Designing an antibody against a Lysobacter PqqD family protein

Target, a PqqD family protein from Lysobacter: MNADDSVRKADGVRWRPVPQAECLMVFSPHSGRIHWLALDTWLLFELCDGRNVDAVARGYAELAGDKLGGGDARARAERGLASLLGSRLIEAAPA

Starting antibody Fv: VH: EVKLLESGPGLVAPSESLSITCTISGFSVTEAFISWIRQPPGKGLEWLGVILFKGNTGFNSLFKSRLSITRDNSKSQVFLEMDSLQTDDTAMYYCAKLWSEEPLFYWGQGTSVTVSS VL: EIVMTQSPKFMSTSIGDRVNITCKATQNIGWWLTWYQQKPGQSPQALIFLADYRLTGVPARFTGSGSGTDFTLTINNVKSEDLADYFCLQDYEYPYTFGSGTKLEIK

The two are predicted to dock like this:
């Protein structure tokens, strides 16, 4: 996954917030499973709207993680995006 | 293997309190949403409330003033408490795992509660 | 709260028939609707979730359709073991609310 790749929510996934649990519930037809996204991963999922990976990492760092420094926040964003991609909740495409 | 088992008093006098225990095995009680649902004889189902991953709760507003839902993580038990029972609170009471990872939906067998003098 | 209006209340049918059961919501719930079967003396069993996704082990003759406010459960080629009560459930927002149920009888 390259910094210029675009990322978006995978085709056919369905989701809704459960604010009382501080989680997002996501159903994927590709996995046939429910995925519960904690606040960090939920934020990354929200940011996957067709913008590139670099833009996602910047948005995440601004909203979630400035206390750890930009480098730490970026690494967390990239790991979270990889997890979302591996779970087939997002798709990536070359620029 | 998932199991939910309700245990309650069977018979309760009017104006008294109800306490039902849901004993859970096969999954962690903190990794599921556990709902309480009841079914009066010959009638439809009524959702009473839920306890969430972190132990916070949500209630049906019709019952909110009379209900408490708590849990004991070490015993894998969820508790329903209901005050000021009336005869129309007679029902089968279920605990259910709804919208959690496998299985997505699982209901206990239910426990019958009769409110009668 | 979201009210689910289910119809019919009662249905008498013959083996091999097609049955349609409908639920209407008082507001848009997207596709957050689950269909349940309750056989006599048993707890409810989920058949279909997200309006049209069949749970593992549920026969293919059960299908769900609809979104928004109008939803249908269809039972094709009804069998004697389909004698049960059927309920819809909106699981869009708390409090979750059920339809009043449909009792299916086999002639």
């Amino acid at each position: 996954m390259n910094a210029d790749d675009s990322v978006r929510k995978a085709d056919g996934v369905r989701w809704r917030p459960v604010p009382q649990a501080e989680c997002l519930m996501v159903f994927s037809p590709h996995s046939g499973r429910i995925h519960w996204l904690a606040l960090d991963t939920w934020l990354l999922f929200e940011l996957c709207d067709g913008r590139n990976v670099d833009a996602v990492a910047r948005g995440y760092a601004e909203l979630a993680g400035d206390k750890l420094g930009g480098g730490d926040a970026r690494a967390r964003a990239e790991r979270g995006l990889a997890s979302l991609l591996g779970s087939r909740l997002i798709e990536a495409a070359p620029a | 293997e998932v199991k939910l088992l309700e245990s309650g008093p069977g018979l309760v006098a009017p104006s008294e309190s109800l306490s039902i225990t849901c004993t859970i095995s096969g999954f962690s009680v903190t990794e599921a949403f556990i709902s309480w649902i009841r079914q009066p004889p010959g009638k439809g189902l009524e959702w009473l409330g839920v306890i969430l991953f972190k132990g916070n709760t949500g209630f049906n507003s019709l019952f909110k003033s009379r209900l408490s839902i708590t849990r004991d993580n070490s015993k894998s038990q969820v508790f329903l408490e209901m005050d000021s029972l009336q005869t129309d609170d007679t029902a089968m009471y279920y605990c259910a795992k709804l919208w959690s990872e496998e299985p997505l939906f699982y209901w206990g067998q239910g426990t019958s509660v009769t409110v009668s003098s | 709260e979201i009210v689910m209006t289910q119809s019919p209340k009662f249905m008498s049918t013959s083996i091999g028939d097609r049955v349609n059961i409908t639920c209407k919501a008082t507001q848009n719930i997207g596709w957050w609707l689950t269909w349940y079967q309750q056989k006599p003396g048993q707890s409810p069993q989920a058949l279909i979730f997200l309006a049209d996704y069949r749970l593992t082990g549920v026969p293919a003759r059960f299908t769900g359709s609809g979104s928004g406010t109008d939803f249908t459960l269809t039972i094709n080629n009804v069998k004697s073991e389909d004698l049960a009560d059927y309920f819809c459930l909106q699981d869009y927002e708390y409090p979750y609310t059920f339809g009043s149920g449909t009792k299916l009888e086999i002639k």

The site lies mostly on target strands. It offers nonpolar side chains (V18, M25, F27, I34, W36), charged ones (R14, R16, E22, R33), and a small helical piece at Q20 and A21. Antibody residues carry H: or L: for the heavy or light chain and are numbered sequentially along each, while target residues have no prefix.

All structures and binding verdicts here are computed, and none has been checked by experiment. Each round tests a mutation on the incumbent, the best design so far, and only a mutation that ranks higher is kept.

Problem 1. H:L52, in CDR-H2, rests against Q20 and A21. What does H:L52Q do?

Solution. The mutant is a poorer predicted binder. No reliable pose emerges for the glutamine, so it is only an inference that this spot prefers a nonpolar side chain.

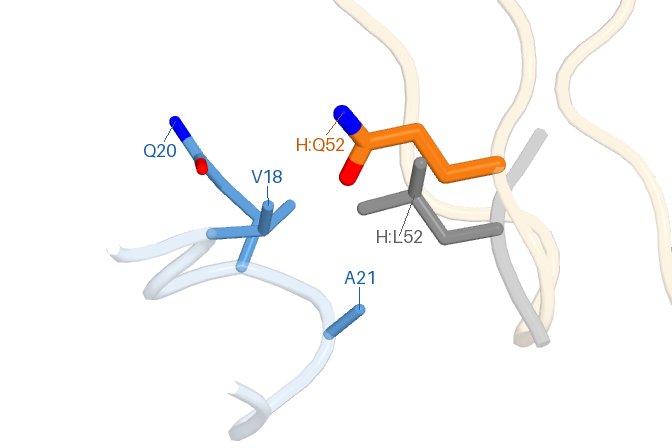
H:L52Q beside V18, Q20 and A21, with the old side chain gray, the new one orange and target residues blue. These views use one predicted model apiece and draw its polar contacts as dashes; some don't hold up in repeat predictions, and the text doesn't count them.

Problem 2. L:Y92, in CDR-L3, makes a backbone hydrogen bond to R16. How does L:Y92H fare?

Solution. The ranking hardly moves, and tyrosine stays. Histidine makes the same bond, probably because a main-chain contact depends little on the side chain.

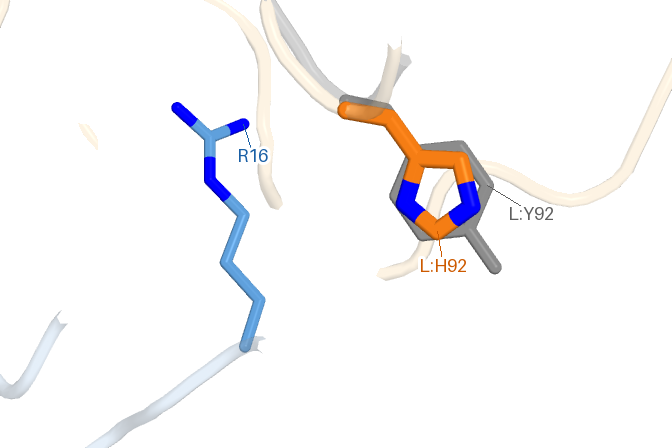
L:Y92H with target R16.

Problem 3. L:Y53, in CDR-L2, lies against F27 and P29. What follows from L:Y53I?

Solution. Predicted binding is about the same, so the incumbent stands. Isoleucine touches F27 but not P29, which suggests that the proline contact adds little.

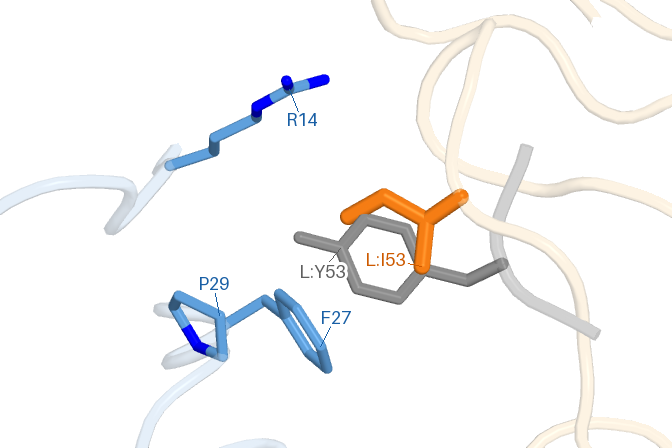
L:Y53I with target R14, F27 and P29.

Problem 4. L:D91, in CDR-L3, also hydrogen-bonds to R16 through the backbone. What happens with L:D91M?

Solution. It ranks about level and is not kept. The bond survives, while H:W99 picks up contact with W36 and L:F49 with I34. The negative charge appears dispensable here, despite the nearby arginine.

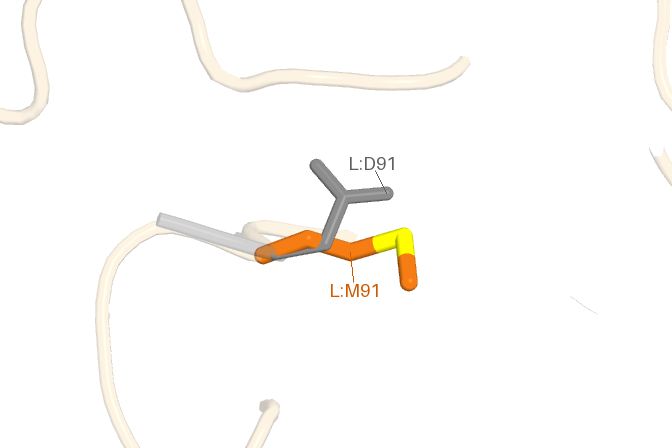
Close-up of L:D91M.

Problem 5. H:S100, in CDR-H3, only grazes W36. How does H:S100F compare?

Solution. The result is a near tie, and serine remains. Phenylalanine does settle against W36, but the added contact brings no evident benefit.

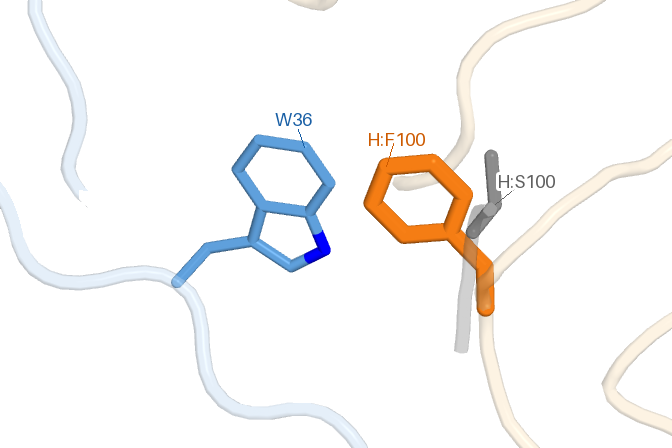
H:S100F with target W36.

Problem 6. L:W32, in CDR-L1, contacts W15, R16 and M25. What does L:W32L do?

Solution. It is a predicted gain and becomes the incumbent. Leucine touches only R16, so its own contacts do not explain the result. Possibly a smaller side chain lets the surrounding loops sit more comfortably on the target.

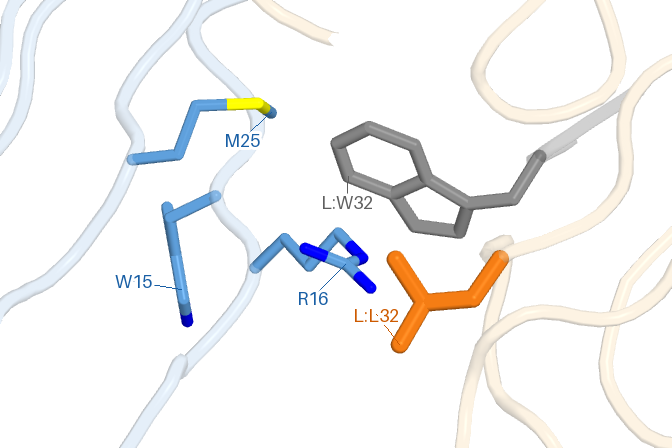
L:W32L with target W15, R16 and M25.

Problem 7. L:Y94, in CDR-L3, leans on Q20. What is the effect of L:Y94F?

Solution. The mutant ranks higher and is carried forward. Phenylalanine keeps the Q20 contact and lacks only the hydroxyl. That group may have been shedding water without finding a good hydrogen-bond partner.

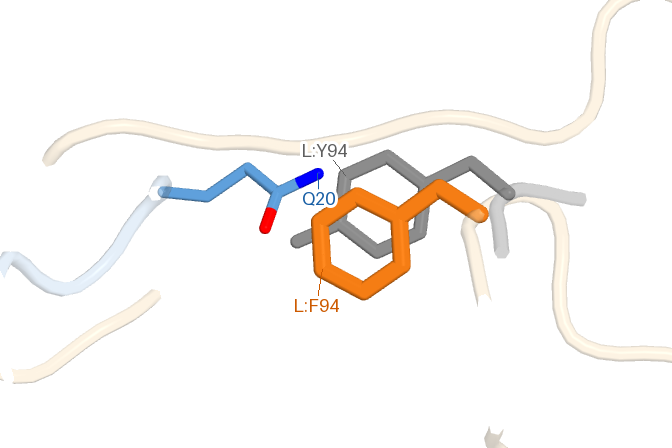
L:Y94F with target Q20, the old binder overlaid on the new pose.

Problem 8. H:F53, in CDR-H2, sits against C23 and W36. How does H:F53L fare?

Solution. Predicted binding is far weaker. Leucine finds no lasting hold on the target, H:F33 loses A21, and H:E101 loses I34 and H35. New contacts of H:W99 with M25, and of L:Y53 with R14 and the G12 backbone, do not compensate. The ring's reach and flat face likely anchor this side of the interface.

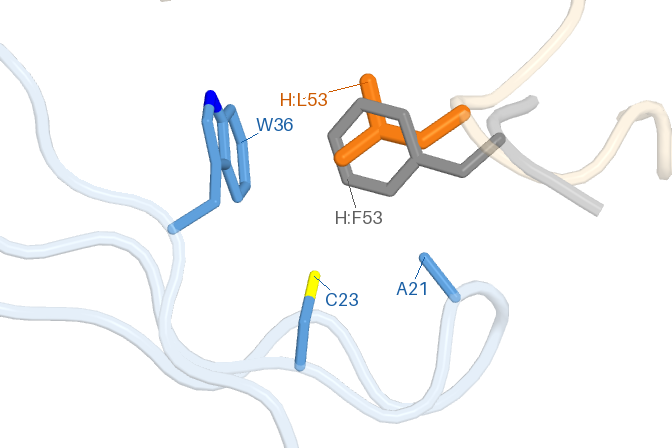
H:F53L with target A21, C23 and W36.

Problem 9. H:N56, in CDR-H2, hydrogen-bonds to the backbone of Q20. What follows from H:N56S?

Solution. This is a predicted loss. Serine merely brushes Q20 and, although polar, is probably too short to make the bond.

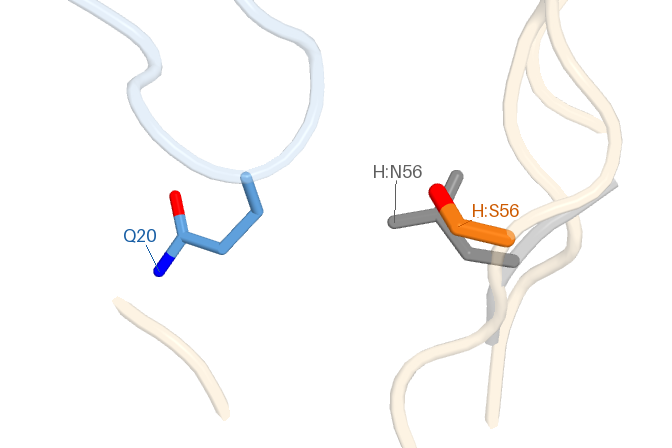
H:N56S with target Q20.

Problem 10. L:Y96, in CDR-L3, hydrogen-bonds to R16 in the starting design but has no consistent target contact in the incumbent. What does L:Y96N do?

Solution. It gives a better predicted binder, the new incumbent. Asparagine has no consistent target contact either, though H:W99 gains packing against M25. The effect is presumably indirect, perhaps because removing a bulky ring gives CDR-H3 room.

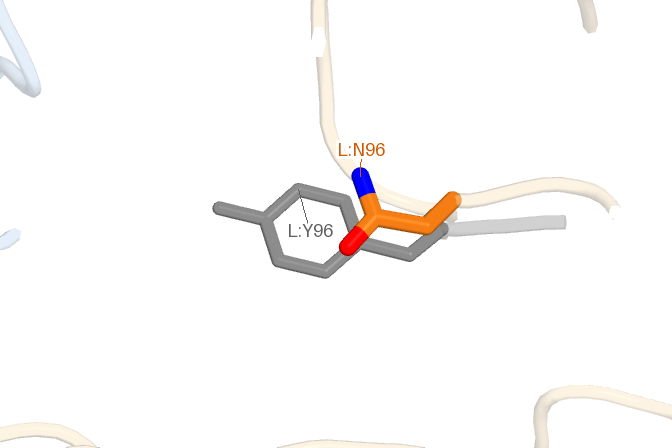
Close-up of L:Y96N.

Problem 11. L:L32 touches R16. With L:F94 and L:N96 now in place, what happens on reverting it with L:L32W?

Solution. The reversion ranks lower, so leucine stays. Tryptophan again reaches W15, R16 and M25, and L:Y53 gains R14. However, the H:E102 salt bridge to R33 disappears, as do the contacts of L:W31 with W15 and L:F49 with I34. Together with round 6, this suggests that bulk here buys local contact at the expense of the wider fit.

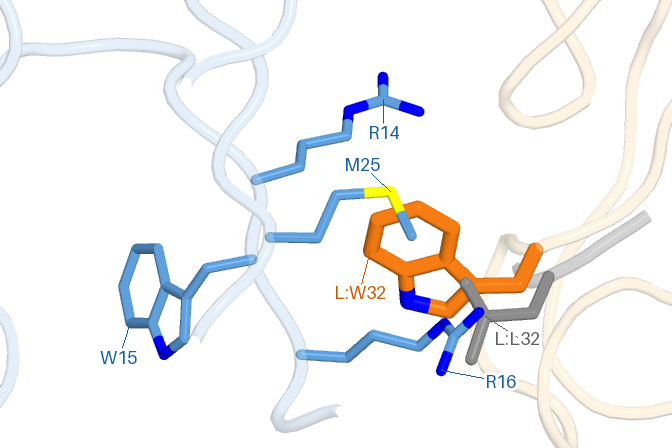
L:L32W with target R14, W15, R16 and M25.

Problem 12. H:L52 still rests against Q20 and A21. How does its isomer do in H:L52I?

Solution. Predicted binding is weaker. Isoleucine touches the same residues, and H:F53 even gains A21, so the contacts offer no explanation. Since glutamine also ranks lower, the position may need leucine's shape as well as its nonpolar character.

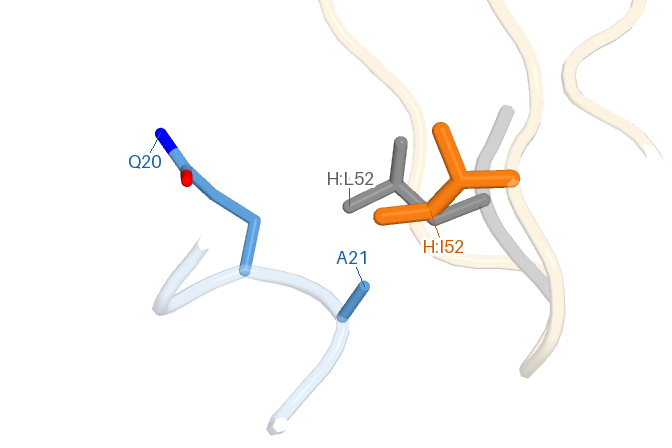
H:L52I with target Q20 and A21.

Problem 13. H:F33, in CDR-H1, nestles among V18, A21 and W36. What is the effect of H:F33W?

Solution. The mutant is a poorer predicted binder. Tryptophan keeps those partners, but L:L50 loses its packing against R14. The larger ring may overfill the space and nudge the antibody out of position.

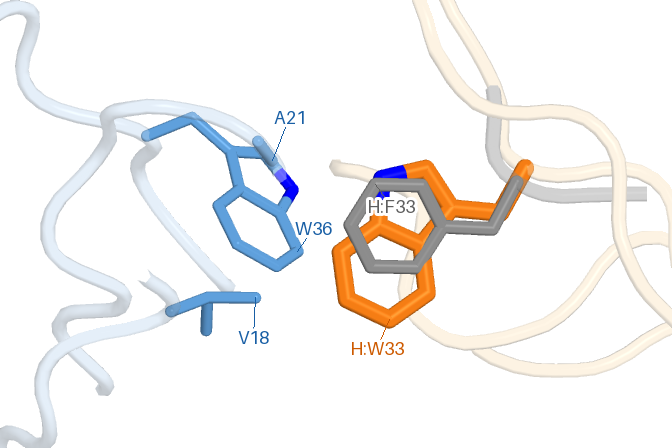
H:F33W with target V18, A21 and W36.

Problem 14. L:D52, in CDR-L2, forms a salt bridge with R14 in the incumbent. What does L:D52L do?

Solution. The predicted loss is large. Leucine scarcely reaches R14, and both the H:E102 bridge to R33 and the L:F49 contact with I34 vanish. Unlike L:D91, this aspartate engages its arginine through charge, which likely explains why a nonpolar replacement costs so much more.

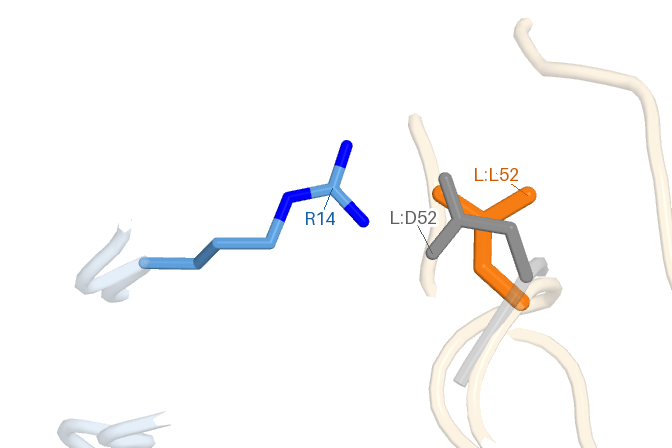
L:D52L with target R14.

Problem 15. H:L104, in CDR-H3, contacts I34. How does H:L104W compare?

Solution. It ranks lower. Tryptophan spreads across F27, G32, R33 and I34, while H:E102 loses its bridge to R33 and L:Y53 loses P29. The big ring plausibly displaces interactions worth more than those it adds.

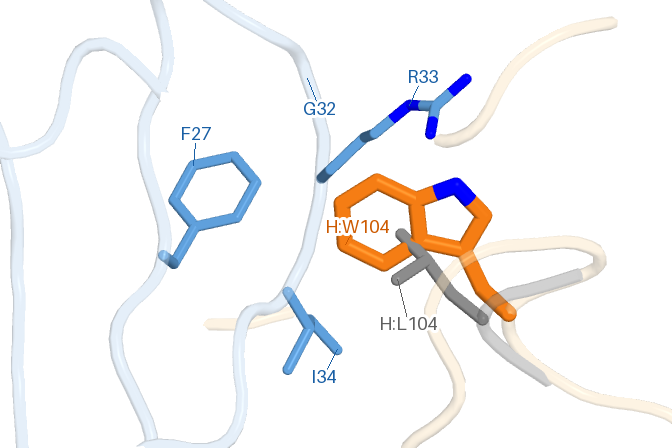
H:L104W with target F27, G32, R33 and I34.

The best design carries L:W32L, L:Y94F and L:Y96N. It ranks far higher than the start, and its interface is predicted with confidence.

Final design: VH: EVKLLESGPGLVAPSESLSITCTISGFSVTEAFISWIRQPPGKGLEWLGVILFKGNTGFNSLFKSRLSITRDNSKSQVFLEMDSLQTDDTAMYYCAKLWSEEPLFYWGQGTSVTVSS VL: EIVMTQSPKFMSTSIGDRVNITCKATQNIGWLLTWYQQKPGQSPQALIFLADYRLTGVPARFTGSGSGTDFTLTINNVKSEDLADYFCLQDYEFPNTFGSGTKLEIK

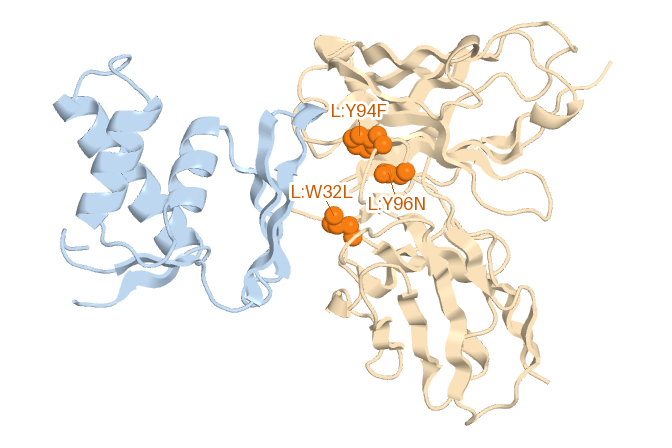
The final complex, with the target pale blue, the binder pale orange and side chains that differ from the start as orange spheres.

On the heavy chain, the predictions favor closely fitted nonpolar groups: phenylalanine at H:33 and H:53 around W36, leucine at H:52 against Q20 and A21, and leucine at H:104 against I34. They also favor asparagine at H:56 to reach the Q20 backbone. H:W99 and the salt bridges from H:K54 to E22 and H:E102 to R33 belong to the modelled interface too, though no round tests them directly.

On the light chain, the predictions favor aspartate at L:52 to pair with R14, leucine at L:32 beside R16, phenylalanine at L:94 and the compact asparagine at L:96. L:91 and L:92 hold R16 through backbone bonds and tolerate the replacements tried, as do L:53 and H:100 elsewhere in the site. The predictions argue most strongly against removing the H:53 ring or the L:52 charge. They also disfavor shortening H:56, swapping H:52 for glutamine or isoleucine, and placing tryptophan at L:32, H:33 or H:104, even where it touches more of the target.